Side-chain changes in an antibody against an archaeal ubiquitin-like domain

The target, an archaeal ubiquitin-like domain-containing protein: MGSEFNITVIVSSSSKEVTLAVTDSNSVNSIMETLVETLHLSQKYVLTDDSNRILSGSLTCSDCGFHEGSKLLLIPDPTGGFYS

The starting antibody Fv, numbered sequentially along each chain: VH: EVQLQESGPSLVKPSQTLSLTCSVTGDSFYVGYWSWIRKFPGNKLEYMGYIHGDGKTNYHPSLKSRISITRDTSKNQHYLQLSSVTTEDTATYYCANDLFAYWGEGTLVTVSA VL: DIVLTQSPATLSVTPGDSVSLSCRASQSVREYLHWYQQKSHESPRLLIKYAAIRNSGIPSRFSGSGSGTDFTLSINSVETEDFGMYFCQQFYSGQATFGGGTKLEIK

A model of the two together, with the target as the first chain:
Amino acid sequence: MGSEFNITVIVSSSSKEVTLAVTDSNSVNSIMETLVETLHLSQKYVLTDDSNRILSGSLTCSDCGFHEGSKLLLIPDPTGGFYS
Amino acid sequence: EVQLQESGPSLVKPSQTLSLTCSVTGDSFYVGYWSWIRKFPGNKLEYMGYIHGDGKTNYHPSLKSRISITRDTSKNQHYLQLSSVTTEDTATYYCANDLFAYWGEGTLVTVSA
Amino acid sequence: DIVLTQSPATLSVTPGDSVSLSCRASQSVREYLHWYQQKSHESPRLLIKYAAIRNSGIPSRFSGSGSGTDFTLSINSVETEDFGMYFCQQFYSGQATFGGGTKLEIK
């Protein structure tokens, strides 16, 4: 395994926290897929960093500067919509 | 850190098109909502619309017939065009990003004969 | 459009007082309600996002509460730098709107 580290995702509507093990090469899309599946999300969400930036799905953890203990916020997509 | 700066003319004549530029610096990995907001005399804020990083736009219905928001990703710039202006369009114009956490400094535009 | 009504229009207080500012929405915006401060000659500053989440760097004396249609911004022990305009803003259904503002001024 490459260097795995833990990140924490806070769900804005519930303050629920989800801890994920990721590597530098994991993409934001792969993190979002895991969250949709784990949390059974039907509404569309986006992932934001501690600077309130909406992260593009194609960025890697390395691109975003994530490290052990990084905290992210999962917020409803401002444009709305649902996963199908 | 993302920084936004508005630029354009400070004086526009009635019936002309108001054109403003928002220059974005700091972080090119950023995908989000780039919005235009204006503040009228008397401290009333009005959301005008946005352009998303994917190019989709959304405009306030009261402005829909005369607003255009566009972008040039190669210059990392976003543009506001507001046609057929009147003195009631006199305001300080801001560009802002995601959840309106990052705002430009604002630019006062006066519409006067 | 979703109309946000802020009250009172003006609050005159002495530093050290605790205050509450009200924002009422014309229809439910769930938790998609945000609070901004704007001082003279400055751009708006995000204070509270999603009704109750304090933005990074915002002092703990600021807090938000509410959901649906009724929202409150609370400032515990107002400091001299807190005087200025306060706006609520919603972004629930794709059309952001702002409240008319509350001016917090020194008594």

All structures and binding effects here are computed predictions, untested by experiment.

The first step made heavy-chain F29I + Y30S + Y33F. F29 had rested on target L59 and Y30 on target R53, while Y33 touched target I54, P78 and T79 and hydrogen-bonded to D77. The variant was a poorer predicted binder than the start. It could not be placed reliably, though losing aromatic surface and a hydroxyl may have mattered.

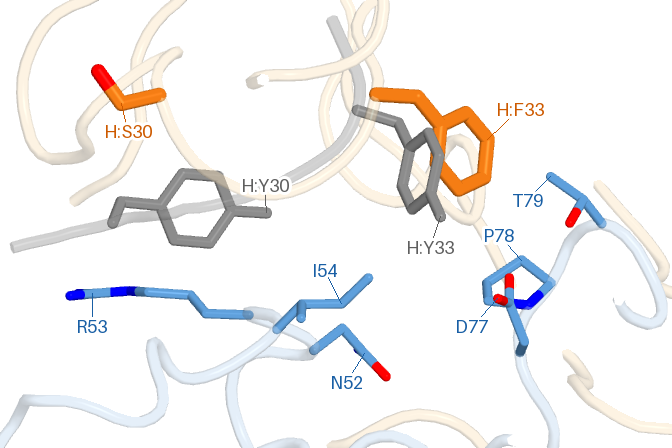
Heavy-chain Y33F and Y30S near target R53, I54, D77 and P78, with old side chains gray, new ones orange and target residues blue. Only one of the repeated predictions is pictured each time, with dashes for its possible hydrogen bonds; the description keeps to bonds found in a majority of the models.

The second step combined heavy-chain F29T + D98Y with light-chain I53S. These positions had touched target L59, I54 and S12, respectively, and D98 also hydrogen-bonded to the I54 backbone. The changes were expected to reduce affinity. With no dependable model of the complex, the cause remained open.

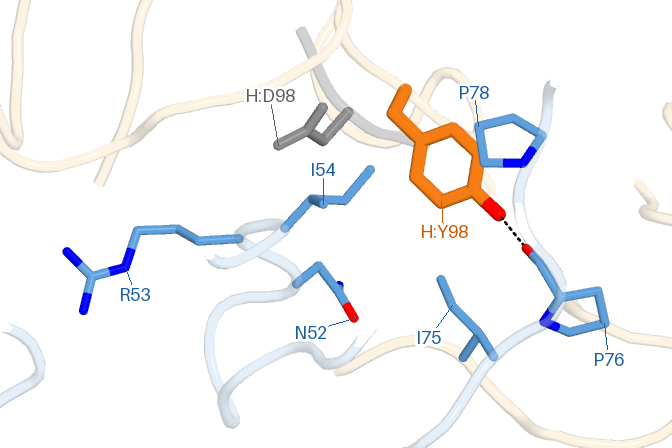
Heavy-chain D98Y near target N52, R53 and I54.

Next came heavy-chain Y102V + light-chain S56E. The tyrosine had lain against target S51, hydrogen-bonding to its backbone, and the serine grazed target D50. A weaker binder was expected. Its placement was uncertain, but valine cannot supply that side-chain bond, and glutamate may have been repelled by D50.

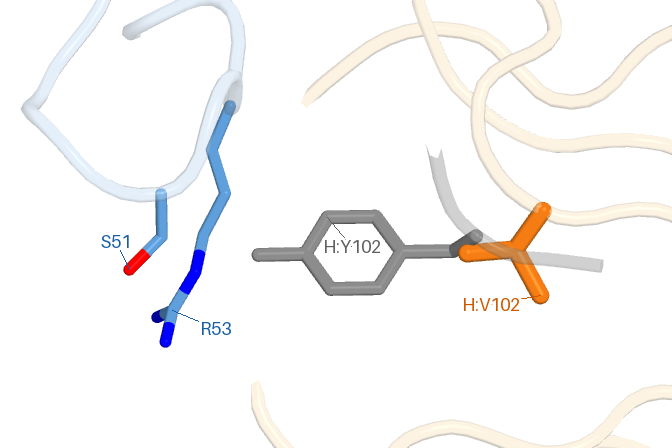
Heavy-chain Y102V beside target S51 and R53.

Step four made light-chain Y32N + I53F + S93N. Y32 had hydrogen-bonded to target Q43 and touched P76, I53 met target S12, and S93 had no lasting partner. This was a better predicted binder and became the running best. F53 spread across target I10, S12 and L73, suggesting that a broad ring suited this largely nonpolar patch. N32 and N93 made only glancing contacts, while light-chain E31 gained a hydrogen bond to target S12. No single change could be credited.

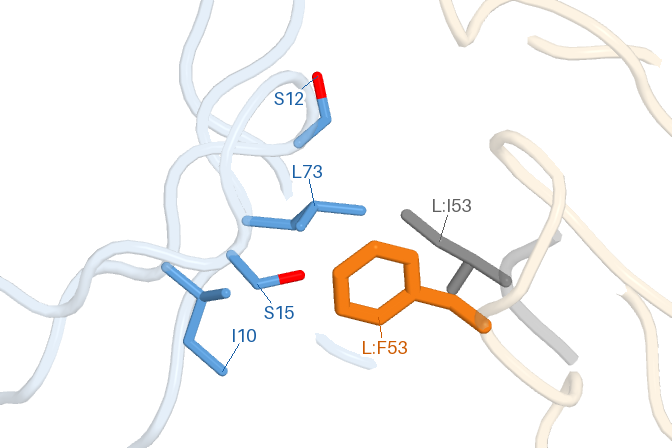
Light-chain I53F with target I10, S12, S15 and L73.

Step five joined heavy-chain Y50R to light-chain Y92W + G94D. The first tyrosine had brushed target T79, the second target Q43 and P78, and G94 shared a backbone hydrogen bond with target P78. The changes were expected to reduce affinity sharply. No trustworthy complex emerged, although adding a side chain at so close an approach may have caused crowding.

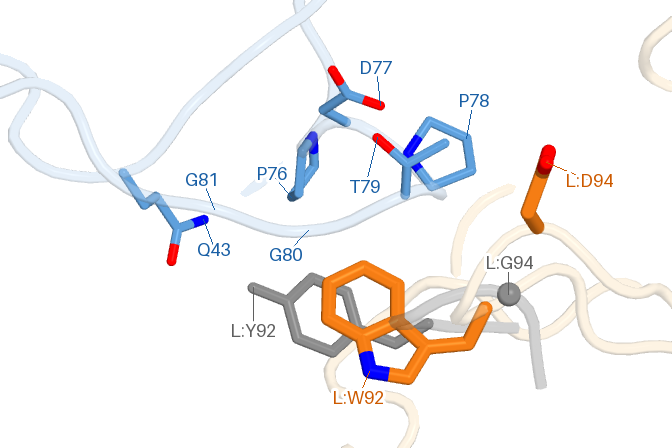
Light-chain Y92W and G94D near target Q43, P78, T79 and G80.

Step six made heavy-chain D98Q with light-chain R30S + E31T. D98 had bonded to the target I54 backbone, R30 to target Q43, and E31 to target S12 while also touching S13. The combination was expected to enhance affinity and was carried forward. Q98 kept the backbone bond and lay along target N52 and R53, which a longer, neutral amide may do more readily. S30 lost contact and T31 retained only target S13, so giving up hydrogen bonds did not preclude a gain.

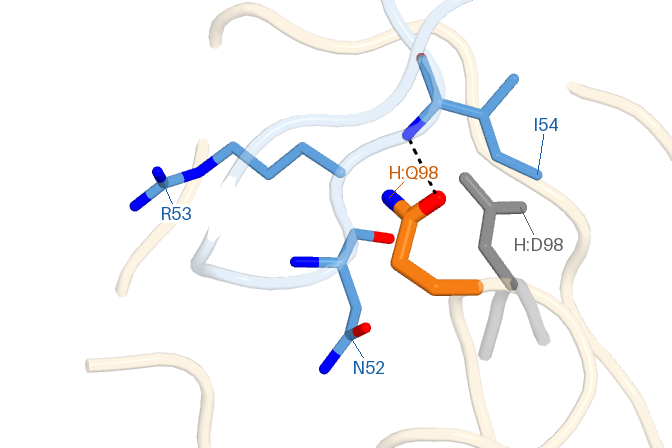
Heavy-chain D98Q beside target N52, R53 and I54.

In step seven, heavy-chain G32S + Y50F + A101I replaced a glycine with no steady partner, a tyrosine skimming target T79 and an alanine against target N52. The result was a much poorer predicted binder. S32 made no contact, F50 settled on T79 and I101 still met N52, but heavy-chain Q98 lost its contact with N52 and its bond to target I54. Extra bulk at 101 may have displaced it.

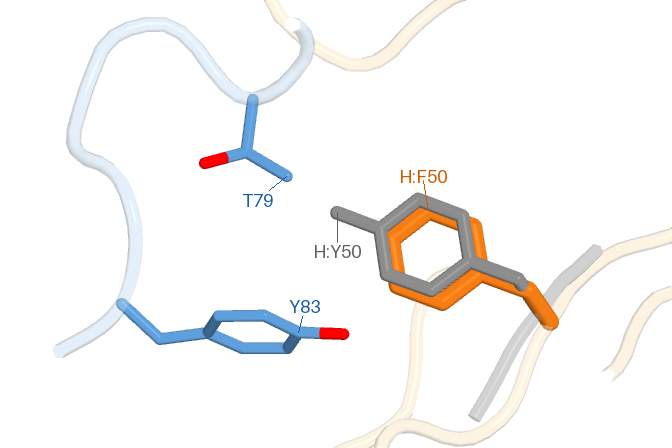
Heavy-chain Y50F near target T79 and Y83.

Step eight paired heavy-chain G32K + Y50F with light-chain Y50N. The heavy-chain pair had little contact, whereas the light-chain tyrosine covered target S12, L73 and I75. The variant was expected to be a weaker binder. K32 reached target I54 and F50 target Y83, but heavy-chain V31, Y33 and Q98 each lost a contact. Light-chain N50 kept the same neighbors, though a small amide probably covered their nonpolar surface less well.

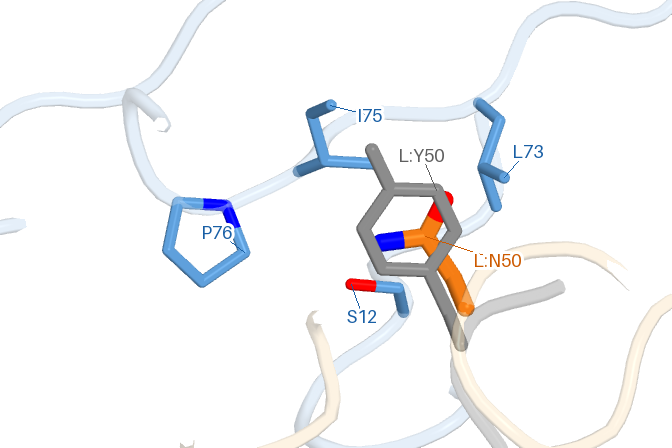
Light-chain Y50N with target S12, L73 and I75.

Step nine made heavy-chain V31A with light-chain Y50T + N55R. V31 had touched target S56, Y50 covered target S12, L73 and I75, and N55 hydrogen-bonded to target N52. A far weaker binder was expected. A31 merely grazed target I54, T50 lost L73, R55 lost the hydrogen bond, and heavy-chain Q98 let go of target residues 52 to 54. Both the strand patch and the adjoining loop seemed less well held.

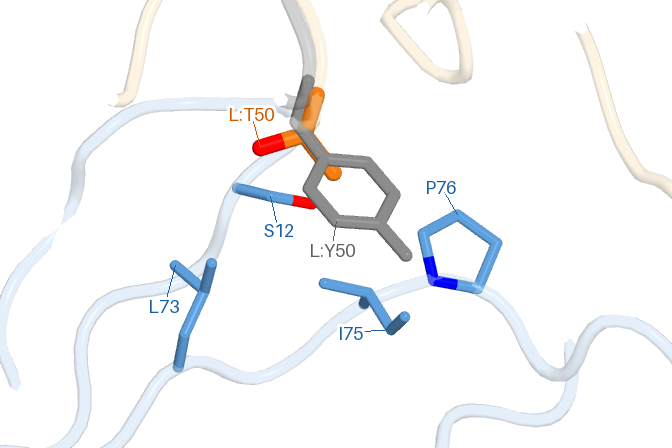
Light-chain Y50T with target S12, L73 and I75.

Step ten combined heavy-chain Y50D + Q98Y with light-chain F53L. Y50 had skimmed target T79, Q98 engaged target N52, R53 and the I54 backbone, and F53 spanned target I10, S12 and L73. These changes were expected to reduce affinity. D50 touched nothing steadily, Y98 shifted to target I54, I75 and P78 without the backbone bond, and L53 kept only L73. The new aromatic contacts apparently did not offset these losses.

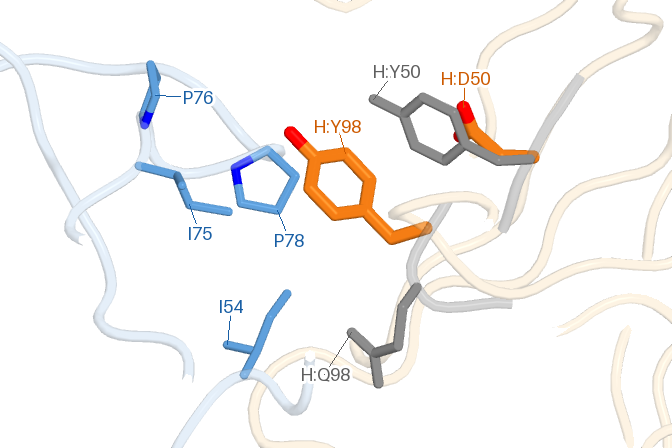
Heavy-chain Q98Y and Y50D with target I54, I75 and P78, the old binder overlaid on the new pose.

Step eleven made heavy-chain V31T + N58K with light-chain Y92Q. Only V31 had a steady partner, target S56. The variant, expected to be a stronger binder, became the running best. T31 and K58 had no lasting contacts and Q92 grazed target P78, but neighboring light-chain N93 gained a backbone hydrogen bond to P78. That may have helped, although with the salt bridge from heavy-chain D27 to target R53 lost, the contacts explained the gain poorly.

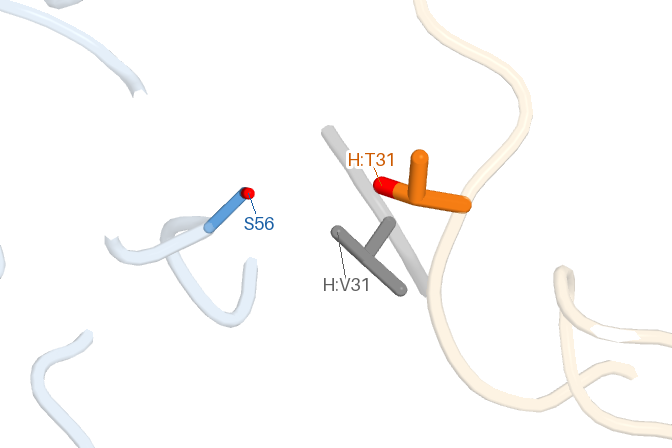
Heavy-chain V31T near target S56.

Light-chain Q92T + N93K followed, at the residues that grazed and bonded to target P78. This was a poorer predicted binder. Both interactions persisted, so the contacts offered no explanation.

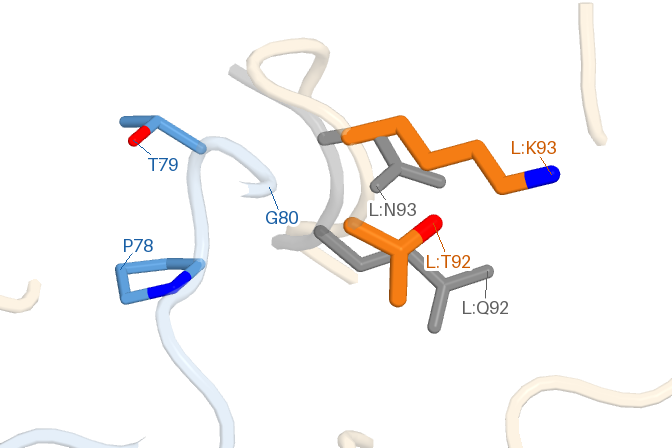
Light-chain N93K and Q92T near target P78, T79 and G80.

Step thirteen made heavy-chain Q98E with light-chain T31F + N93G. Q98 had rested on target R53, T31 on target S13, and N93 bonded to the target P78 backbone. The changes were expected to reduce affinity greatly. E98 moved to target I54 and bonded to its backbone, while F31 and G93 kept the earlier contacts. Burying a charge at 98 or loosening the loop with glycine may have been costly.

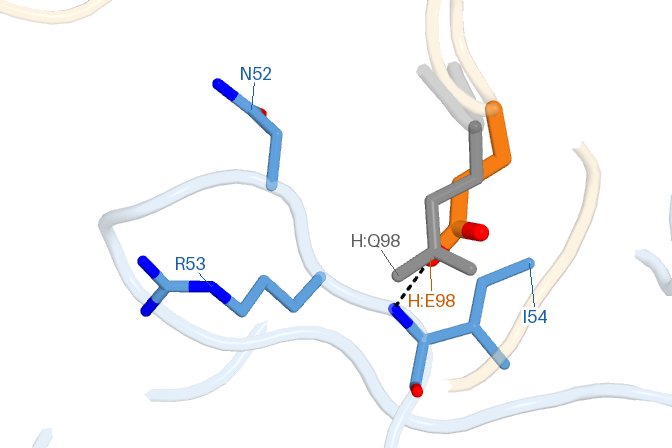
Heavy-chain Q98E beside target N52, R53 and I54.

Step fourteen joined heavy-chain A101P + Y102H to light-chain N93S, at positions meeting target N52, S51 and P78, respectively. The outcome was a much poorer predicted binder. All those contacts survived and so did not account for it, but proline may have strained the heavy-chain loop.

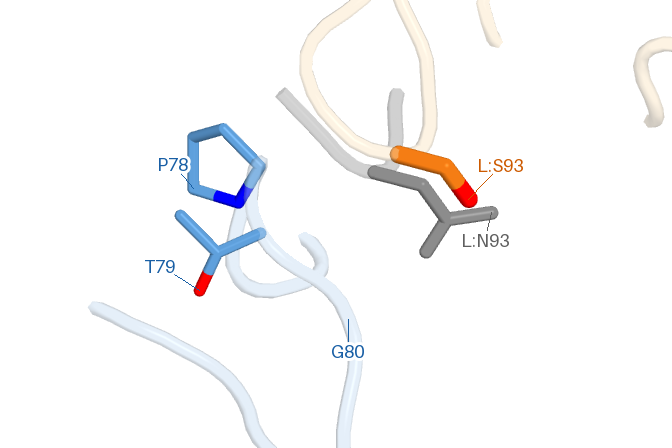
Light-chain N93S near target P78, T79 and G80.

Step fifteen made heavy-chain Y33L + light-chain A52S. The tyrosine then touched target I54 and T79, and the alanine had no steady partner. This pair was expected to enhance affinity and was kept. S52 made no contact, L33 settled against target P78, and heavy-chain T31 gained a hydrogen bond to the target I54 backbone. Leucine, less bulky than tyrosine or the phenylalanine tried earlier, may have let its loop sit closer.

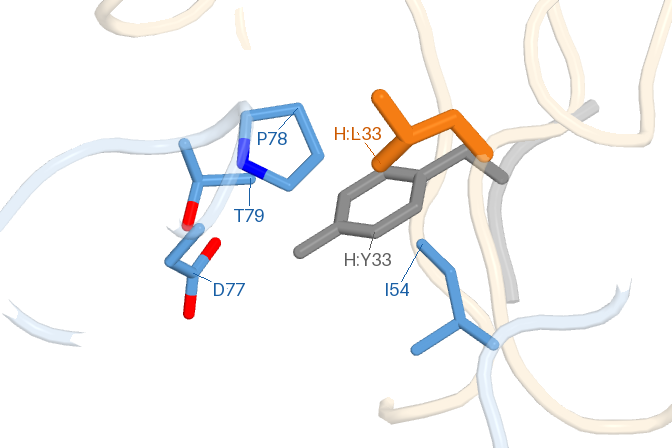
Heavy-chain Y33L with target I54, P78 and T79.

Step sixteen made light-chain Q92Y + G94Y, where Q92 had brushed target P78 and G94 bonded to its backbone. A far weaker binder was expected. Y92 made no steady contact, and Y94 lay across target P78, T79 and G80, but the backbone bonds from both 93 and 94 disappeared. As with aspartate earlier, a side chain at 94 may have held the backbones apart.

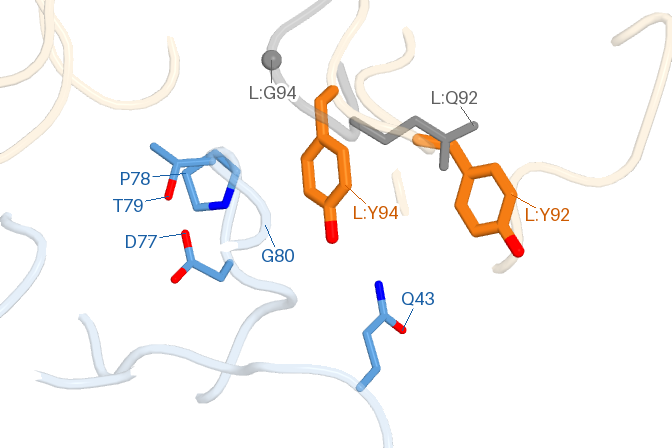
Light-chain G94Y and Q92Y near target P78, T79 and G80.

The overall best came from step fifteen and was a far better predicted binder than the start, with a confidently modeled interface. It carried heavy-chain V31T + Y33L + N58K + D98Q and light-chain R30S + E31T + Y32N + A52S + I53F + Y92Q + S93N.

Its sequence was: VH: EVQLQESGPSLVKPSQTLSLTCSVTGDSFYTGLWSWIRKFPGNKLEYMGYIHGDGKTKYHPSLKSRISITRDTSKNQHYLQLSSVTTEDTATYYCANQLFAYWGEGTLVTVSA VL: DIVLTQSPATLSVTPGDSVSLSCRASQSVSTNLHWYQQKSHESPRLLIKYASFRNSGIPSRFSGSGSGTDFTLSINSVETEDFGMYFCQQFQNGQATFGGGTKLEIK

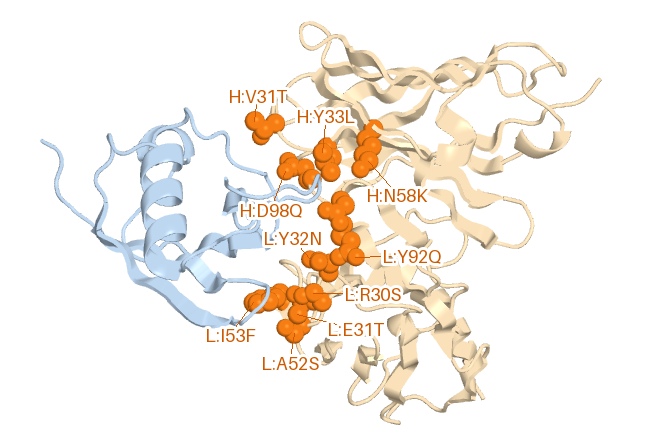
The whole final complex, with the target pale blue, the binder pale orange and side chains differing from the start as orange spheres.

The predictions favored three arrangements, each inferred from changes made in groups. On the target strand patch around I10, S12, L73 and I75, they favored aromatic rings at light-chain 50 and 53. Along the target loop from D50 to I54, they favored neutral polar partners in heavy-chain Q98 and T31 and light-chain N55 and S56, with a small heavy-chain A101. Heavy-chain D27, paired again with target R53, and light-chain K49, bonded to target N52, supplied charged contacts. Around target P78 and T79, they favored packing by heavy-chain L33 and Y50 and light-chain F91, with backbone bonds from light-chain N93 and G94.

The predictions disfavored combinations that shrank those light-chain aromatics, put an acid or tyrosine at heavy-chain 98, replaced heavy-chain Y50, A101 or Y102, or gave light-chain 94 a side chain.